# Shaping a minibinder against a zinc ribbon domain-containing protein

We begin with a 67-residue minibinder that lays its second and third helices against a helical stretch of its target, a zinc ribbon domain-containing protein from Eubacteriales.

Target sequence: MIDKLSDAVYQSMQQIGKKTSEILEVNKLNLSINKRKREIDELYEALGKYVYKYIQQYNNLTREDIDQYFNKIAFLQKDIETLEKLVLSVQNVLHCTHCKVEFDEEISYCPLCGRYIKK

Starting design: NLRRRLYRILRRARRVSGSPLGQTVIIMAQLTLDYLDDNDDDDDDDAAQVNQVEALADEAIAEAANQ

Structure prediction before any mutation:
Amino acid sequence: MIDKLSDAVYQSMQQIGKKTSEILEVNKLNLSINKRKREIDELYEALGKYVYKYIQQYNNLTREDIDQYFNKIAFLQKDIETLEKLVLSVQNVLHCTHCKVEFDEEISYCPLCGRYIKK
Amino acid sequence: NLRRRLYRILRRARRVSGSPLGQTVIIMAQLTLDYLDDNDDDDDDDAAQVNQVEALADEAIAEAANQ
Repeated sequence: MIDKLSDAVYQSMQQIGKKTSEILEVNKLNLSINKRKREIDELYEALGKYVYKYIQQYNNLTREDIDQYFNKIAFLQKDIETLEKLVLSVQNVLHCTHCKVEFDEEISYCPLCGRYIKK
Repeated sequence: NLRRRLYRILRRARRVSGSPLGQTVIIMAQLTLDYLDDNDDDDDDDAAQVNQVEALADEAIAEAANQ
């Protein structure tokens, strides 16, 4: 009796620890995503200021003049995409990219369209 | 402002700091405060983050009240 109760308490504490660890990890990932989004907003602002000042001074602009901004923004957007995938992975959420539906259970193929579901 | 909300959340969560969920809220609120210290402007994503921390605090307090 006592051994069975101790085992049940132990398993419950392990499960609670896993859930709180998941919540914290997701929270850290969300803060990282928000930081990248803010960095992109700063780049938009810097780009706007640069373009306005450059055209005022030289009365022209080419794509090469602003490529550094575009490249930095594209990199950060890819980072955000990766972090968003990590959030789903940490939450153990499976989804079909074709049907855009989420599944709670472990499945290998979408029951709606038959596509393979990556974890 | 969002920092004032987070300090209020911390005070509420410390009342239930004996539970794993209460401890989680405290850590999340601290991390969010550190994040806000690195940024001068609040935006919708920051508000959404604080709303999530507040919802978890409400849950922790409700859990403690049912005991």

On the binder's second helix, P20 touches the target's I16, T24 and I27 meet its L24, and M28 rests on its I23 and N27. Further along, binder L31 lies against target K28, and binder Y35 against target L31, N34 and K35. From the binder's third helix, L56 reaches target I23 and Q49 hydrogen-bonds to target N27. Aspartates in and just after the connecting loop pair with the target's K37 and R38.

Every structure and every effect on binding here is computed, not measured. We compare each variant with the best design so far, which we call the template, and replacements always refer to the binder.

## L31Y and D46P

For the variant with L31Y and D46P, we'd expect binding to be far weaker than the template's. No reliable binding arrangement emerges. Tyrosine may be too large where the binder's leucine meets target K28, while proline removes a salt bridge to target R38 and could distort the third helix. Either might be responsible.

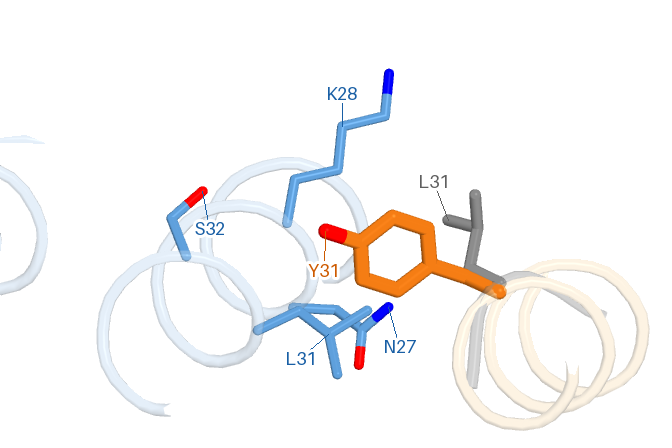
L31Y beside target N27, K28, L31 and S32, with the old side chain gray, the new one orange and target residues blue. These views use one predicted model apiece and draw its polar contacts as dashes; the text goes by what most predictions agree on, which may be fewer bonds.

## M28L and Y35F

Predicted binding with M28L and Y35F worsens sharply, and the binder finds no convincing position. Both second-helix replacements look conservative. But leucine branches where methionine runs flexibly across target I23 and N27, and phenylalanine lacks the hydroxyl of the ring lying over target L31, N34 and K35. We cannot separate their effects.

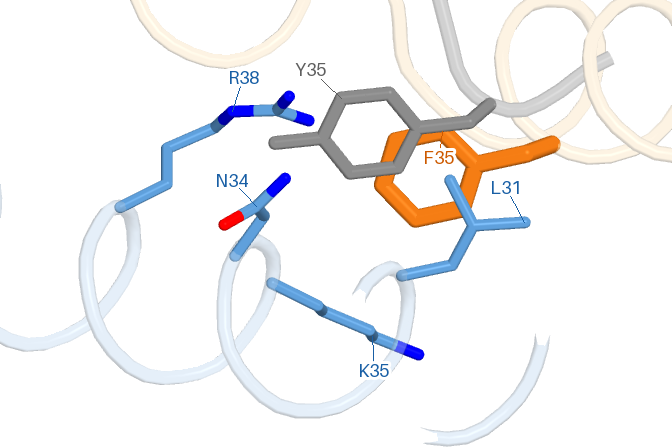
Y35F with target L31, N34, K35 and R38.

## N39F

Incorporating N39F is predicted to boost affinity. The loop asparagine hydrogen-bonds to target R38, whereas phenylalanine lies against both R38 and K35. Binder D41 gains a salt bridge to that arginine, though binder Q49 loses its bond to target N27. Arginine and lysine have long carbon stems, which probably make a good resting place for a ring. This variant becomes the template.

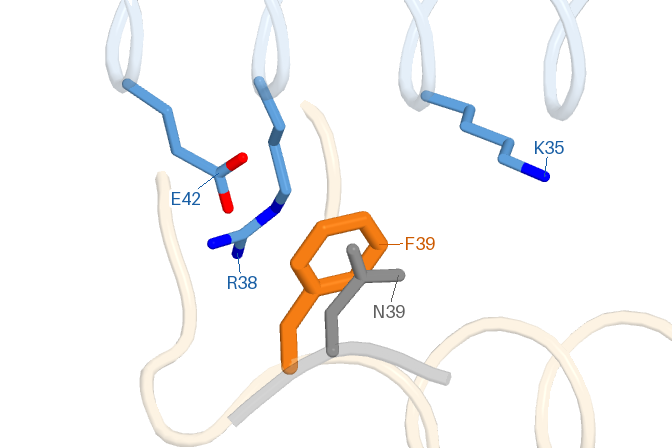
N39F with target K35, R38 and E42.

## M28H

Now we try M28H, and the modelled hold on the target becomes much looser. The complex no longer settles into a credible arrangement. This time the replacement stands alone, so we can infer that the second-helix site against target I23 and N27 suits a flexible, nonpolar chain much better than a rigid, polar ring.

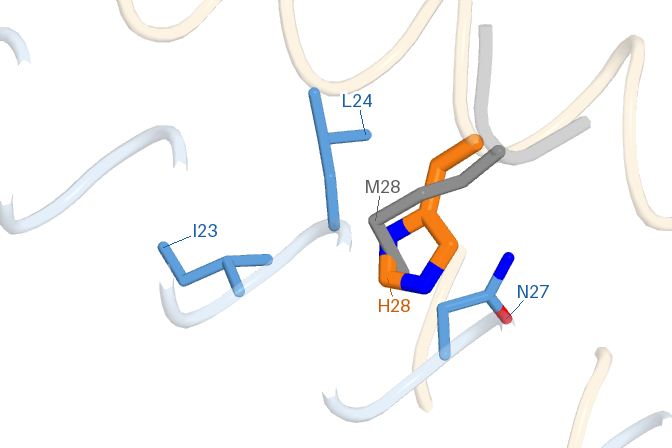
M28H with target I23, L24 and N27.

## M28F and F39M

With M28F and F39M installed, we expect a greatly inferior binder. Again there is no trustworthy placement. Phenylalanine is nonpolar but may crowd target I23 and N27, while methionine in the loop gives up the flat face against target K35 and R38. The loss could come from either site.

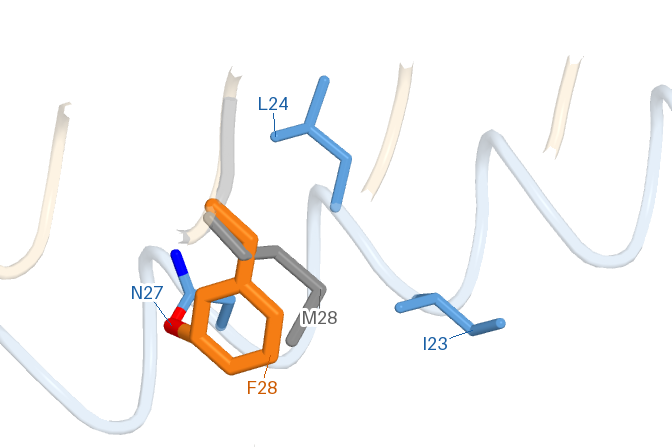
M28F with target I23, L24 and N27.

## Y35N and Q49F

For the Y35N and Q49F variant, we'd expect binding to be much weaker than the template's. Both original residues touch target L31, from the second and third helices respectively. Shrinking one and enlarging the other plausibly spoils the fit around that leucine, but the binder's position is too uncertain for us to see how.

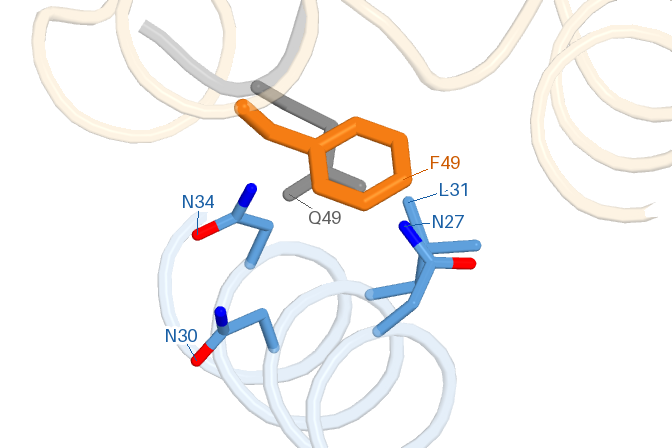
Q49F with target N27, N30, L31 and N34.

## T32N and L56F

Binding with T32N and L56F improves in the prediction. On the second helix, threonine only grazes target N27 and L31, while asparagine hydrogen-bonds to the first and rests on the second. On the third helix, phenylalanine offers target I23 a broader nonpolar surface than leucine does. Binder Q49 also picks up a bond to the backbone of target N27. Either replacement could be helping, and both enter the template.

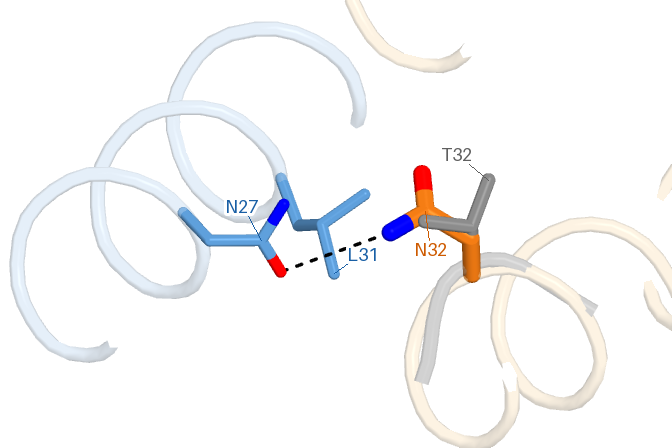
T32N with target N27 and L31.

## F56L and E59I

Incorporating F56L and E59I should reduce affinity, by our prediction. Both sit on the third helix. Leucine still reaches target I23, though with a smaller side chain, and isoleucine abandons glutamate's salt bridge to target K19 without finding a lasting partner. This fits a benefit from F56, but the lost charge could also explain it.

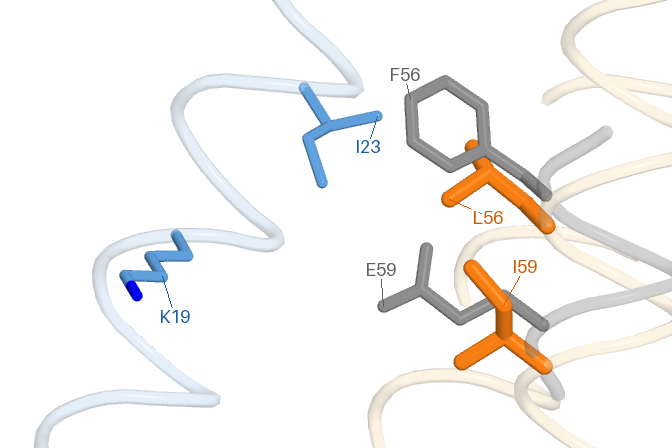
F56L and E59I with target K19 and I23.

## M28L and F39D

Next come M28L and F39D, and the computed grip is far looser. Leucine touches target L24 and N27, leaving methionine's partner I23. Aspartate might seem a natural match for target R38, yet it makes no stable contact, and binder D41 loses both its salt bridge and its backbone hydrogen bond to that arginine. Both regions are disturbed, so the blame stays unassigned.

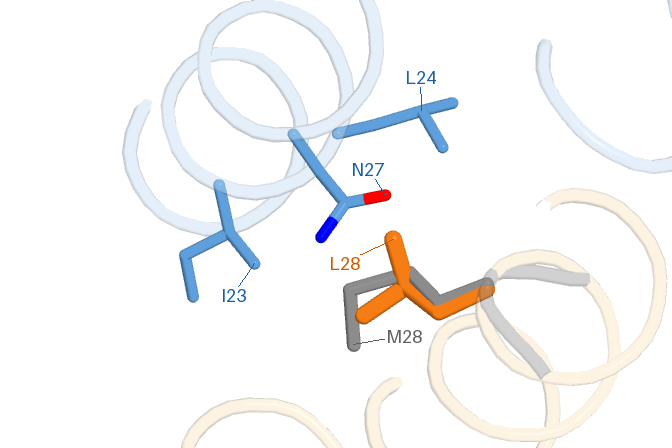
M28L with target I23, L24 and N27.

## D43N and Q52F

With D43N and Q52F installed, we expect a superior binder. In the loop, asparagine gives up a salt bridge and merely brushes target R38. On the third helix, a glutamine that hardly reaches target N30 becomes a ring against target I23 and V26. Binder Q49 shifts its hydrogen bond from the backbone of target N27 to the side chain, and binder T24 settles against target L24.

Covering nonpolar surface is an appealing explanation, though removing a charge from an acidic loop may help too. We carry both replacements into the template.

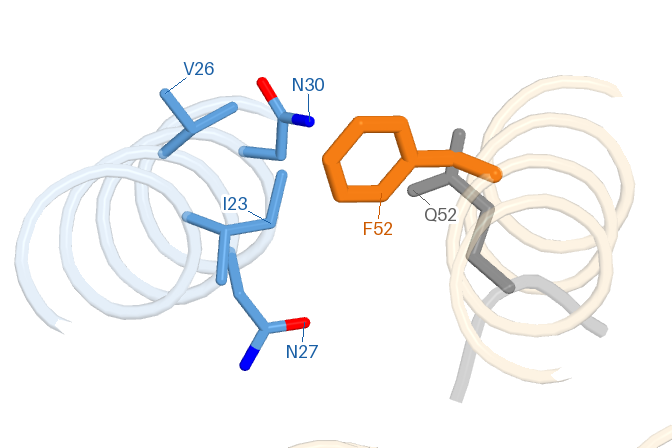
Q52F with target I23, V26, N27 and N30.

## N43L and F52V

For the variant with N43L and F52V, we'd expect binding to fall far below the template's. No dependable complex forms. Valine is probably too short to cover target I23 and V26 as the ring does, and leucine puts a greasy group at a loop position that scarcely meets target R38. Neither is tested alone here.

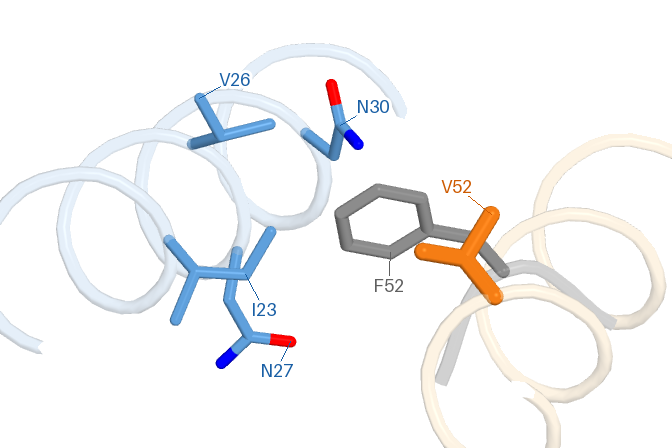
F52V with target I23, V26, N27 and N30.

## N32D

Modelled binding with N32D worsens greatly. Aspartate is nearly the same shape as asparagine, yet it keeps neither the bond to target N27 nor the contact with target L31. The binder shifts, its T24 leaving target L24 and its Y35 losing target N34 and a hydrogen bond to R38. A likely reason is the cost of burying a negative charge beside a leucine.

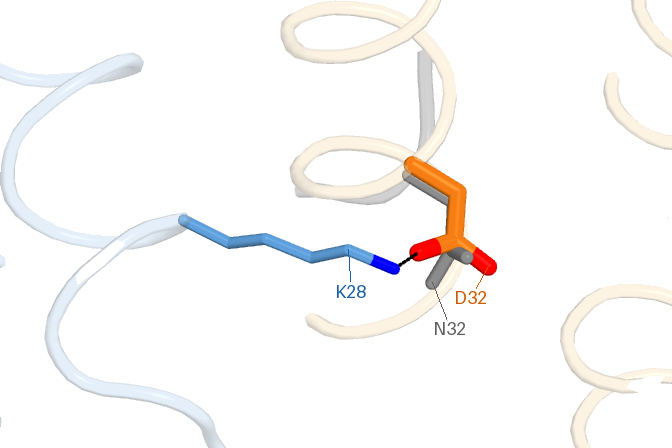
N32D with target K28.

## F39E and N43E

Incorporating F39E and N43E is expected to reduce affinity. E39 stays against target R38 and even adds a salt bridge, while E43, like the asparagine, only skims it. So a new charge pair does not guarantee a gain. Perhaps the ring is missed, or the extra negative charges repel the loop's aspartates.

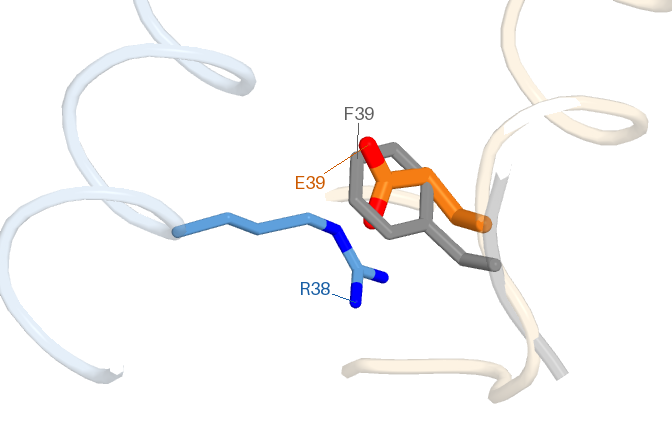
F39E with target R38.

## N32Y

We turn to N32Y, and the predicted hold is much looser. The binder has no well-defined place on the target. Asparagine fits against target N27 and L31, and tyrosine's large, rigid ring probably cannot enter that space without pushing the second helix away.

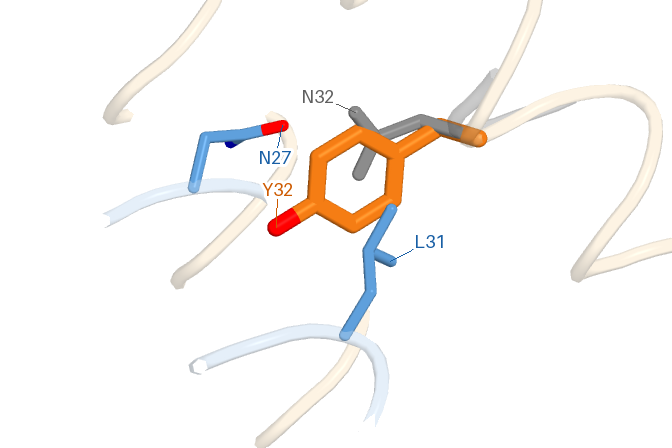
N32Y with target N27 and L31.

## Q49I and E59S

With Q49I and E59S installed, we expect an inferior binder. On the third helix, isoleucine touches target N30, L31 and N34 but cannot make glutamine's hydrogen bonds to target N27 and N30. Binder M28 adds a contact with target L24. Position 59 has no lasting partner in this template or in the variant, so the lost hydrogen bonds are the likelier cause.

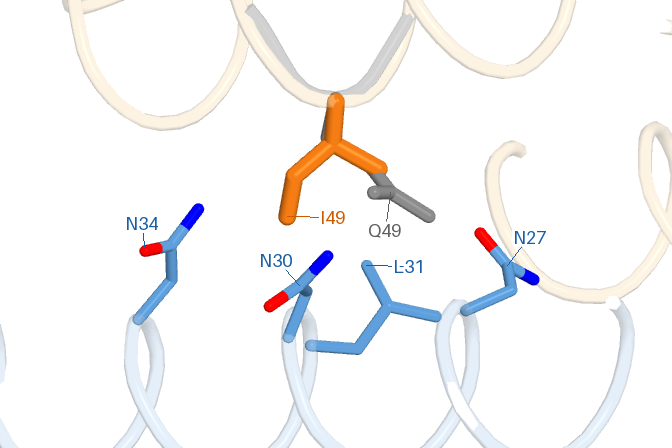
Q49I with target N27, N30, L31 and N34.

## F39Y

For the F39Y variant, we'd expect binding to be on par with the template's. Tyrosine rests on target R38 just as phenylalanine does, suggesting that the ring matters at this loop position and the hydroxyl adds little. The template keeps phenylalanine.

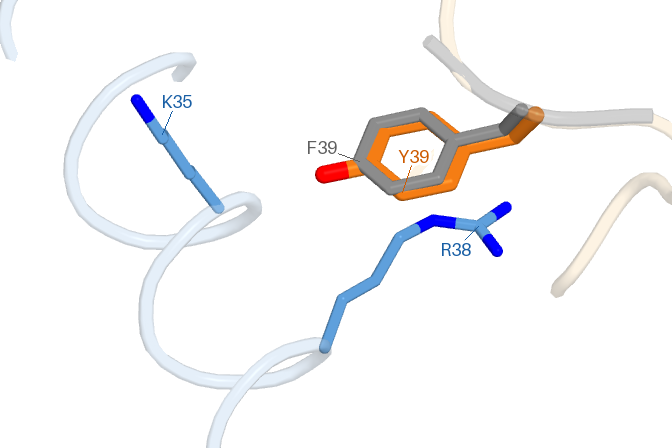
F39Y with target K35 and R38.

## S17A and F39N

Predicted binding with S17A and F39N worsens steeply, leaving no reliable arrangement. Binder S17 sits in an earlier loop with no regular target partner, and F39N removes the ring from target R38. That reversal should cost something, but the starting design docks with N39, so the contacts don't explain a loss this large.

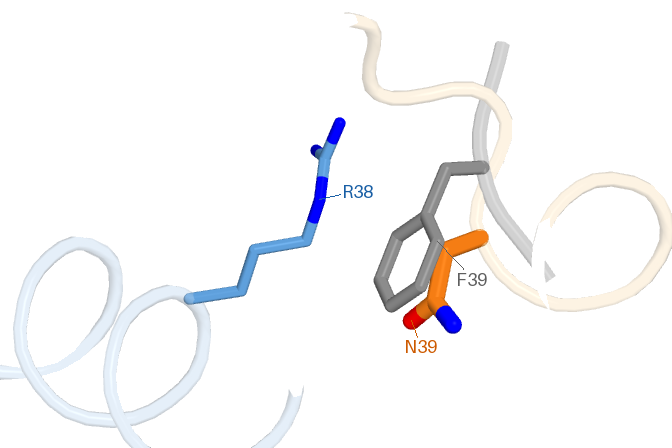
F39N with target R38.

## N43F

Incorporating N43F is computed to reduce affinity. Where asparagine barely reaches target R38, phenylalanine lies against both K37 and R38. The added contact doesn't account for the decline, although a bulky group might strain this loop.

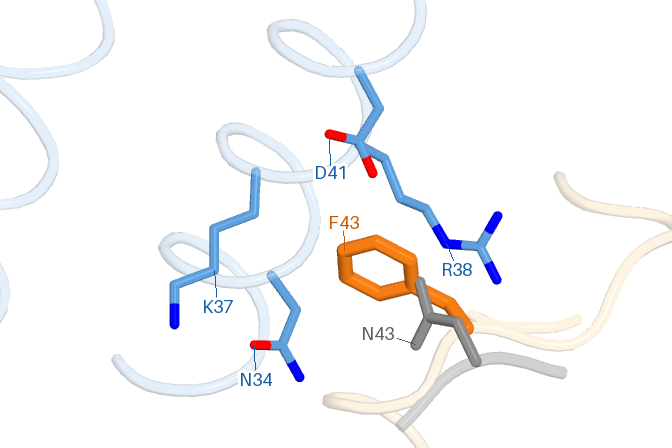
N43F with target N34, K37, R38 and D41.

## N32M and E63Q

With N32M and E63Q, the modelled hold is neither tighter nor looser. Methionine keeps the contact with target L31 but drops the hydrogen bond to N27, and on the third helix glutamine loses a faint contact with target K19. Binder M28 gains target L24, while binder T24, Y35 and Q49 each give up some packing. The hydrogen bond from position 32 therefore seems dispensable if a slim, neutral chain fills the space. The template stays as it is.

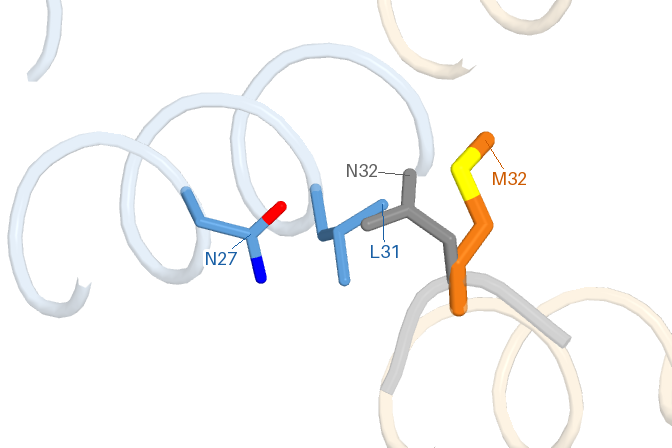
N32M with target N27 and L31.

## What this target wants

The best design carries T32N, N39F, D43N, Q52F and L56F. It is predicted to bind far better than the starting design, with a confidently modelled interface.

Final design: NLRRRLYRILRRARRVSGSPLGQTVIIMAQLNLDYLDDFDDDNDDDAAQVNFVEAFADEAIAEAANQ

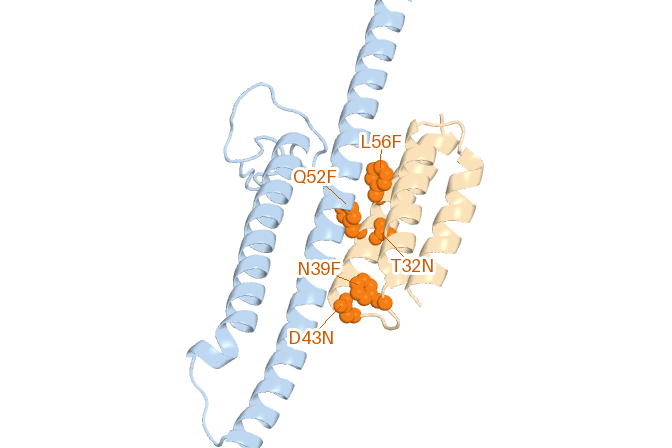
The whole final complex, with the target pale blue, the binder pale orange and side chains that differ from the start as orange spheres.

The predictions favor broad nonpolar cover around the target's I23 and V26, supplied by binder F52 and F56 together with M28. Every variant that replaces that methionine fares much worse, though only histidine is tested alone. Alongside, binder L21, T24, I27 and L31 cover the target's I16, T20, L24 and K28.

Around the target's N27, N30 and L31, they favor a close fit with neutral side chains. Binder position 32 takes asparagine and apparently methionine, but neither aspartate nor tyrosine. Q49 appears useful for its hydrogen bonds, and Y35 spans target L31 to R38, though both are replaced only in pairs with other changes.

At the target's K37 and R38, they favor an aromatic ring at binder position 39, either phenylalanine or tyrosine, with D41, D45 and D46 providing salt bridges and a small, neutral residue at 43. Extra loop acids and a ring at 43 are best avoided: both can add contacts while predicted binding gets weaker.